Designing a minibinder for an Intestinibacter bartlettii ATP-binding protein

A tryptophan, with a phenylalanine one helical turn away, marks this site on the target, an ATP-binding protein from Intestinibacter bartlettii.

Target sequence, possibly a single domain: MEKDYFVKKVLLEDVVHTAIMNYMDSLIQKKISLDVYNLENYVYIDEKWITFIICQVLQNSIKYLNKPEKVIKIHSENNKNNVVLVIEDNGEGILDHDLPRVFEYGFTGADRQKQYSTGIGLYLCKKLCNKMNLDIKIESQYKKFTKVKIIFPKTNLYRQ

Starting minibinder, 89 residues: MSKKKKKKKKKKKKKKEQLRKAIKKLFKERGDPSEELLEFLEEIIEELLEDVDDDDDDDDDDELVEIVIEWIIENWSIAKKTARYYFKQ

Backbone model:
């Protein structure tokens, strides 16, 4: 389309670190344990947009972590055909019937009266990922975990 | 252009103008306009409004604008930090 993306070679560790720093006060205040590993993988991406996407995912994880032991895990996987960034929390999770709808405009789950969400963040993440030829997927088990995967296809790695 | 498409385009333009006014007001209230943050927010608005006319309920242009404004306020700090960080090098 008309929108220009400033694609360059990016170390996932750098953009994840930048996103985490935006939430350090919240992570400390809620006593969230952060487990970060295996992020020394490169992708070709617009750095500002991927940092923003990671921020939106972290914001949701922090919002829905209300267990006594609060854990967020962030890692990457370097596969044959893609690189995958995985952001997992041990929060409330998502009901199976809500899971197909989490990227819909305005969707806030079964309780629309939750005051902290407008239902726009993940919708925007999905749109941006699609436009940058990435995929974003969510896996979840209610009351156990939510795992967000951002998938960087290696066919996009031929950038000059 | 069909009559329905022309009305749809005019409606989207009106929503964009409402959101731009709200952003300018937020810059005044928060005291730190930057070209980078304005550009970043305008790109976000364009993405959010791109598909809004699929189900053209006139019922609330105001409700959509309010939801987007509320989201911008909710994410103002992060958007500002993100824009500043990447334009500083």
């Amino acid at each position: 389309m008309e929108k220009d993306y400033f694609v360059k070679k990016v170390l996932l560790e750098d953009v994840v670190h930048t996103a985490i720093m935006n939430y350090m006060d919240s992570l400390i205040q809620k006593k969230i344990s952060l487990d970060v590993y295996n992020l020394e993988n490169y992708v070709y991406i617009d750095e500002k947009w991927i940092t923003f996407i990671i921020c939106q995912v972290l914001q949701n994880s922090i919002k829905y972590l209300n267990k006594p032991e609060k854990v967020i895990k962030i890692h990457s996987e370097n596969n044959k055909n893609n690189v995958v960034l995985v952001i997992e929390d041990n929060g409330e999770g998502i009901l199976d019937h809500d899971l197909p709808r989490v990227f819909e405009y305005g969707f806030t789950g079964a309780d629309r009266q939750k005051q902290y969400s407008t239902g726009i963040g993940l919708y925007l993440c999905k749109k941006l990922c699609n436009k940058m030829n990435l995929d974003i997927k969510i896996e979840s088990q209610y009351k156990k975990f939510t795992k967000v995967k951002i998938i960087f296809p290696k066919t996009n790695l031929y950038r000059q | 252009m069909s009559k329905k498409k022309k009305k749809k385009k005019k409606k989207k333009k009106k929503k964009k103008e409402q959101l731009r006014k709200a952003i300018k007001k937020l810059f005044k209230e928060r005291g730190d306009p930057s070209e980078e943050l304005l550009e970043f927010l305008e790109e976000i608005i364009e993405e959010l409004l791109e598909d809004v006319d699929d189900d053209d309920d006139d019922d609330d242009d105001d409700e959509l604008v309010e939801i987007v404004i509320e989201w911008i306020i909710e994410n103002w700090s992060i958007a500002k930090k993100t824009a500043r960080y990447y334009f500083k090098q």

All structures and changes in binding here are computed, not measured. Each design is compared with the parent sequence, the best so far, from which it is made. Edits always refer to the binder.

1. Would I44T+W71Q+E74I help or hurt the interaction with the target? Result: Hurt, and badly, by prediction. In the parent sequence, I44 on helix 2 touches target W49, F52 and L124, while W71 on helix 3 meets target F52, I120 and L124. Binder E74 is peripheral. The design has no reliable modelled position, but smaller, polar side chains probably cover this greasy patch poorly.

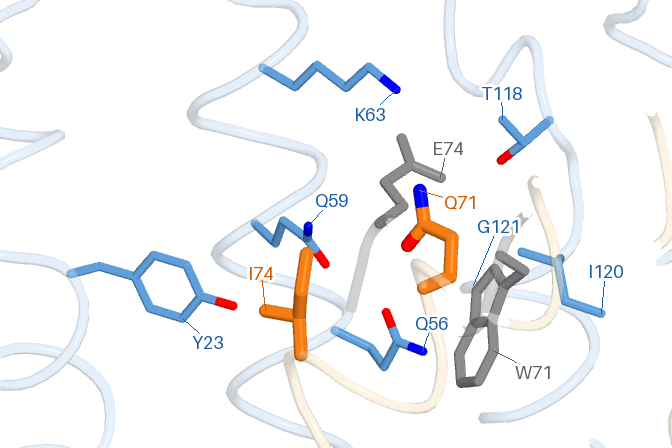
W71Q+E74I near target Q56, Q59 and I120, with old side chains gray, new ones orange and target residues blue. Each close-up shows one of several predicted models, with close polar atoms joined by dashes; the text follows the consensus of the predictions, so the two can differ.

2. Consider E70A+W71Y. Does it raise, lower, or preserve binding? Result: It lowers predicted binding sharply. Binder E70 only grazes target T118, so shrinking the well-packed W71 ring is the more obvious suspect. However, the design cannot be placed with confidence, and neither edit is tested alone.

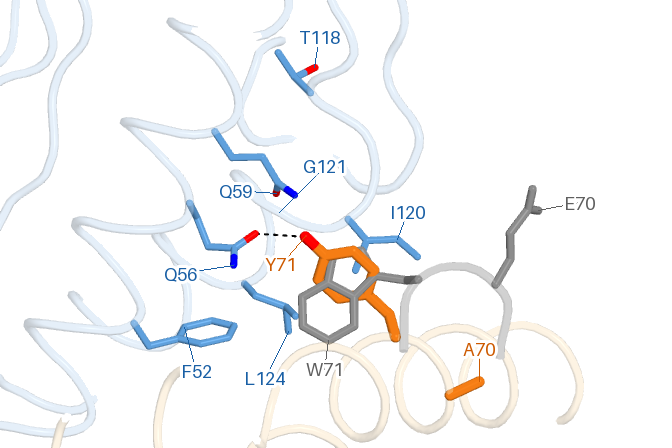
E70A+W71Y beside target F52, T118, I120 and L124.

3. Can you tell whether F40L+E70D+E74N damages the interface? Result: Yes, binding is expected to suffer greatly. F40, on binder helix 2, rests against target K48, W49 and F52, whereas both glutamates hardly reach the target. Leucine may fit that aromatic cluster less well than a flat ring, though the new contacts are uncertain.

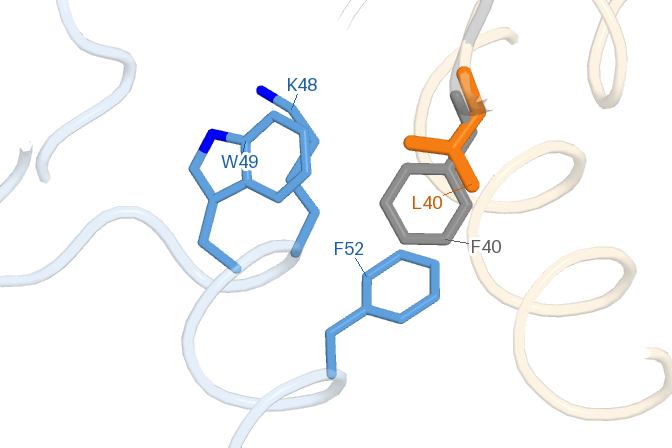
F40L with target K48, W49 and F52.

4. Would D51W+E70Q+K81R help or hurt? Result: Hurt, in the prediction. The binder's loop residue D51 hydrogen-bonds to target Y123 and forms a salt bridge with target K127. On helix 3, K81 touches target N22 and E70 is marginal. No dependable complex emerges, but tryptophan cannot keep the charge pair, which may contribute.

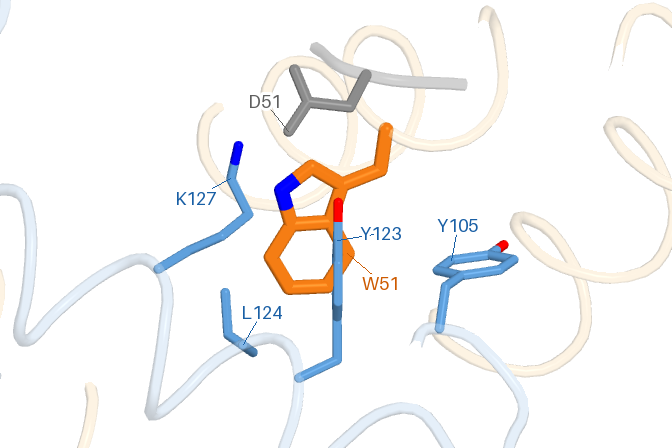
D51W overlaid on the parent sequence's pose, near target Y123 and K127.

5. Consider E43V+E47R+E70F. Does binding rise, fall, or hold? Result: Predicted binding falls steeply. On binder helix 2, E43 lies against target W49, and E47 pairs with target K3 and K131. Arginine would face these lysines with a like charge. Repulsion is plausible, although the arrangement is unresolved and the other edits may share the blame.

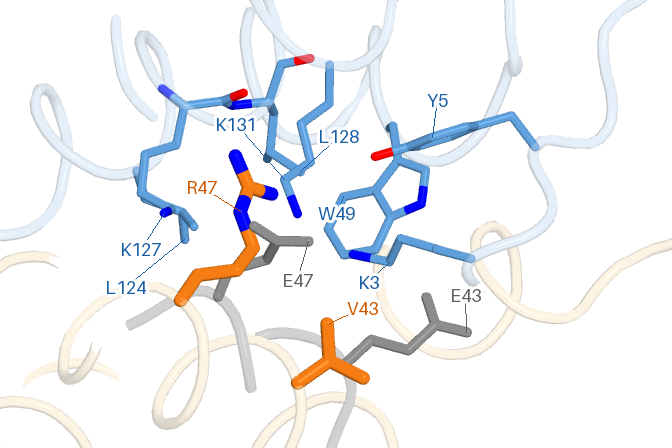
E43V+E47R overlaid on the parent sequence's pose, near target K3, W49 and K131.

6. Does I67Y+E74K damage the interface? Result: Yes, modelled binding suffers severely. I67, on binder helix 3, contacts target I120. Tyrosine might crowd that spot, while lysine reverses a charge at the rim. Without a trustworthy structure, these explanations cannot be separated.

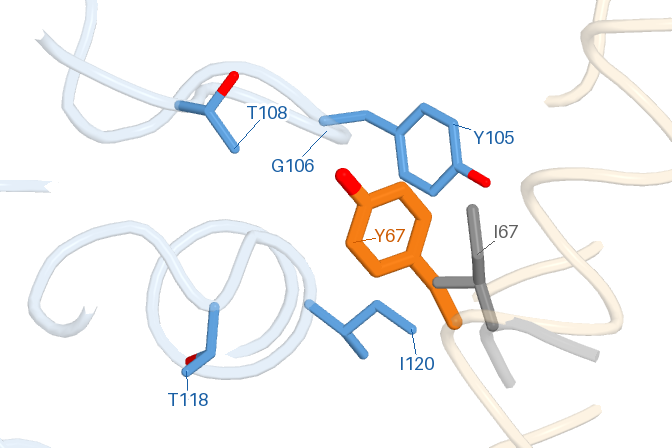
I67Y among target Y105, T118 and I120.

7. Would W71I+N75H+Y86D help or hurt the interaction? Result: Hurt, by a wide predicted margin. Besides removing the W71 ring, this replaces binder N75, which hydrogen-bonds to target Q56 and Q59, and binder Y86, which lies against target E47 and K48 and bonds to the former's backbone. Disturbing so much of helix 3 may explain why the design finds no convincing position.

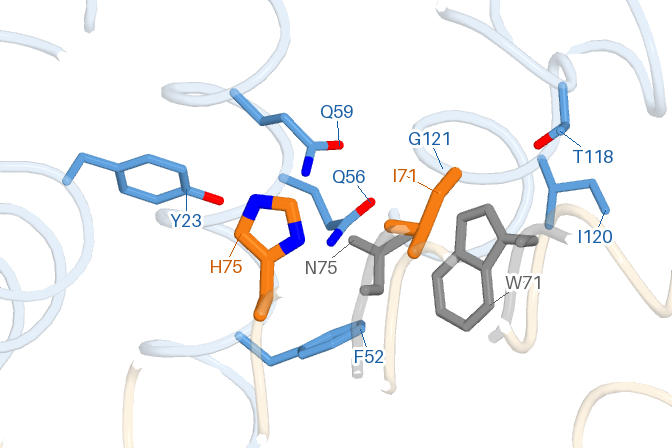
W71I+N75H overlaid on the parent sequence's pose, near target F52, Q56 and Q59.

8. Consider D51W+N75S. Does it raise, lower, or preserve binding? Result: It greatly lowers computed binding. Binder position 51 again gives up the charge that pairs with target K127, and serine may be too short to bridge target Q56 and Q59. Both are inferences from the old contacts, as the new ones are unclear.

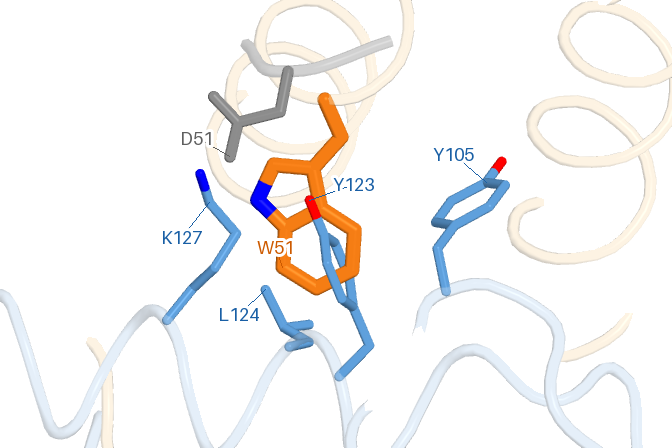
D51W overlaid on the parent sequence's pose, with target Y105, Y123 and K127.

9. Can you tell whether I78M+K81F damages the interface? Result: No, binding is predicted to benefit greatly. On helix 3, I78 touches target Y23 and C55; methionine keeps these and adds target N22 and F52. Phenylalanine at 81 retains the contact with target N22 and gains M21. A longer, flexible chain and a nonpolar ring probably fill this surface better, though their shares are unknown. Elsewhere, binder W71 gains a hydrogen bond to target Q56 but leaves L124, binder V52 reaches target Y105, and binder I67 leaves target I120. This design becomes the parent sequence.

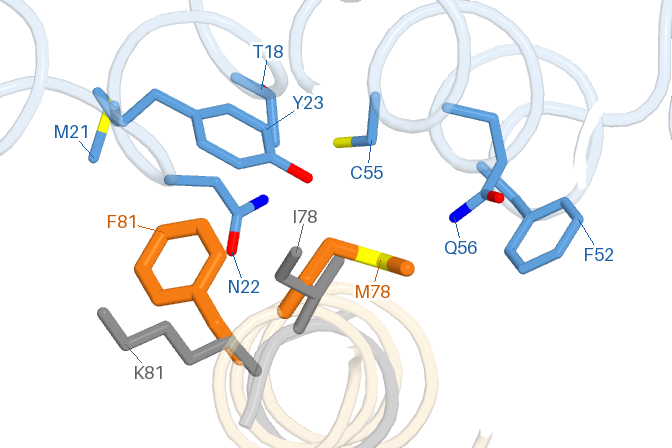
I78M+K81F against target M21, N22, Y23, F52 and C55.

10. Would E47D+Y86H help or hurt? Result: Hurt, and heavily, by prediction. In the parent sequence, E47 stretches along target L124, K127 and L128 to pair with K131. Binder Y86 meets target T18, E47 and K48 and hydrogen-bonds to T51. Both replacements are shorter and may fall out of reach, though no reliable complex confirms this.

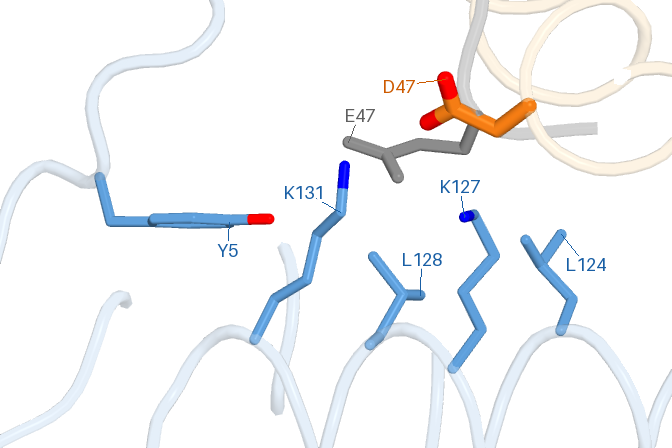
E47D overlaid on the parent sequence's pose, near target L124, L128 and K131.

11. Consider E47L+W71Y. Does binding rise, fall, or hold? Result: Predicted binding roughly holds. Leucine loses the salt bridge but still touches target L124, K127, L128 and K131, suggesting that packing can stand in for charge. Tyrosine keeps the hydrogen bond to target Q56 and the contact with I120, trading F52 for T118, G121 and L124. W71Y is therefore tolerable in this setting, despite design 2. Neither edit is carried forward here.

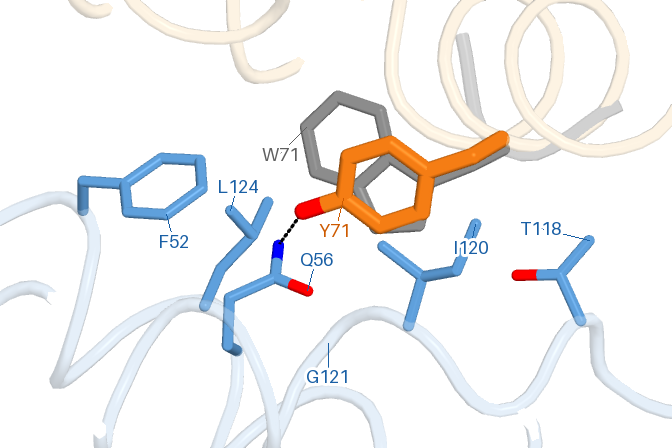
W71Y among target F52, Q56, I120 and L124.

12. Does L37H+E47L+T82V damage the interface? Result: No, binding is expected to benefit. Binder L47 gives up the salt bridge and target L124, but reaches W49 alongside K127, L128 and K131. On helix 3, valine settles against target K48, which threonine only brushes. Binder position 37 has no lasting contact before or after. Meanwhile, binder W71 regains target L124, while binder M78 and V52 leave target Y23 and Y105, respectively. Better nonpolar packing is a reasonable explanation, with no single edit isolated. All three join the parent sequence.

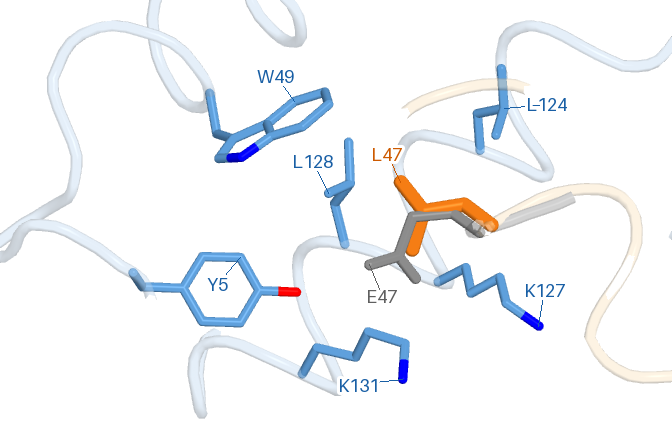
E47L beside target W49, K127, L128 and K131.

13. Would I44V+E46D+A79L help or hurt the interaction? Result: Hurt, as modelled. Valine, a carbon smaller than isoleucine, keeps target W49 but loses F52 and L124. Binder L79 newly reaches target F52, apparently without making up the difference, and binder position 46 stays out of steady contact.

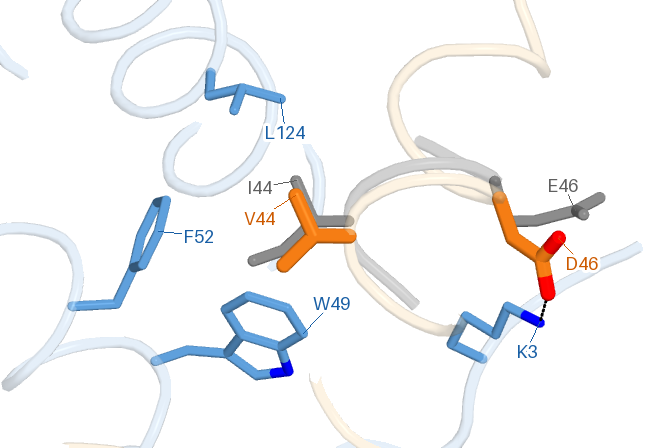
I44V+E46D with target K3, W49, F52 and L124.

14. Consider A22N+I44V. Does it raise, lower, or preserve binding? Result: It lowers predicted binding. Position 22, on binder helix 1, makes no consistent contact either way, while valine again loses target F52. Binder V82 also leaves target K48, and binder L47 picks up target K3. The repeated decline points to I44V, although an effect of A22N on the fold remains possible.

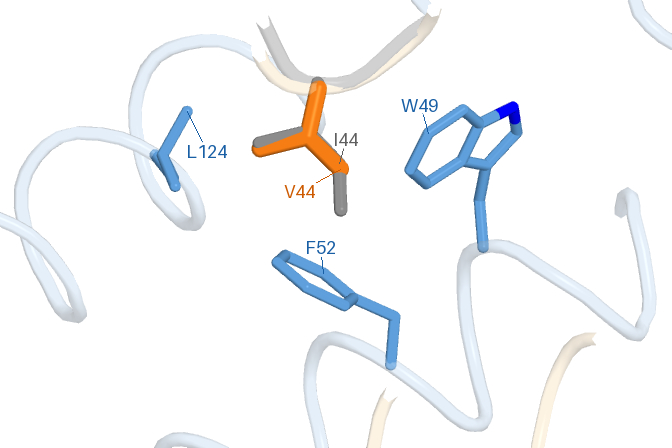
I44V facing target W49, F52 and L124.

15. Can you tell whether N75Q+V82Y damages the interface? Result: Yes, computed binding suffers greatly. Glutamine keeps the hydrogen bonds to target Q56 and Q59, but tyrosine loses target K48 and only skims F52, C55 and Q56. Binder M78 shifts from target F52 and C55 to S26, Q59 and I62, and binder L47 loses target W49. The added bulk seems to push helix 3 out of place.

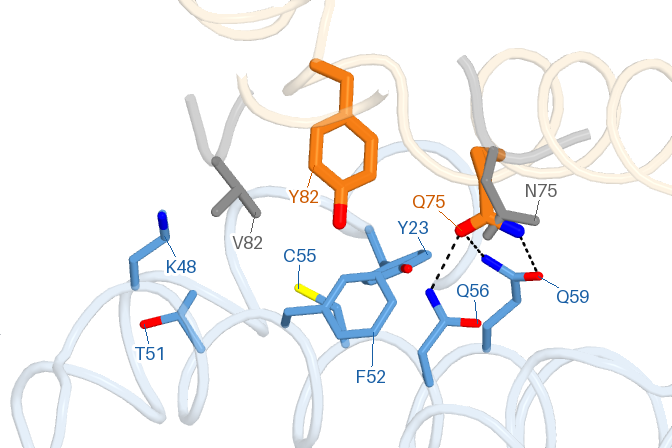
N75Q+V82Y near target K48, F52, Q56 and Q59.

The best overall is design 12, which carries L37H+E47L+I78M+K81F+T82V and is predicted to bind far better than the start, with a confidently modelled interface.

Final sequence: MSKKKKKKKKKKKKKKEQLRKAIKKLFKERGDPSEEHLEFLEEIIELLLEDVDDDDDDDDDDELVEIVIEWIIENWSMAKFVARYYFKQ

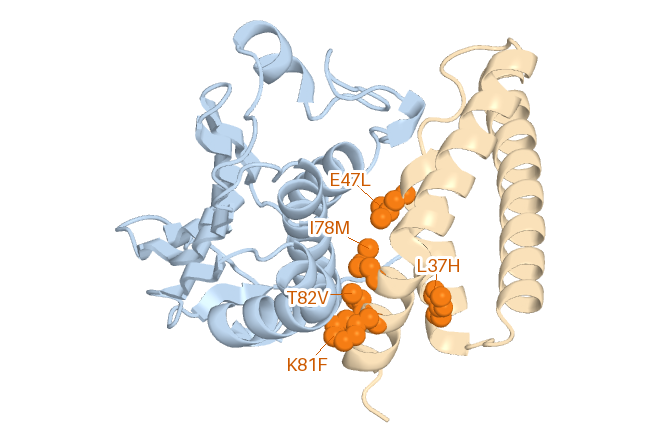
The final complex, with the target pale blue, the binder pale orange and side chains that differ from the start as orange spheres.

The predictions favor nonpolar cover for target W49, F52, I120 and L124, supplied by binder F40, I44, L48 and a large aromatic at 71. They also favor leucine at binder 47 against target W49 and L128, methionine at 78 against target F52 and C55, phenylalanine at 81 against target M21 and N22, and a compact valine at 82 against target K48.

Around that core, the favored design keeps polar partners: binder N75 for target Q56 and Q59, binder Y86 for target T51, and acids at binder 43, 50, 51 and 74 for the target's lysines.

Because the edits come in groups, the cautions are tentative. The predictions argue against shrinking binder 40, 44 or 86, placing arginine or aspartate at 47, removing the ring at 71, replacing D51 or N75, and putting a bulky ring at 67 or 82.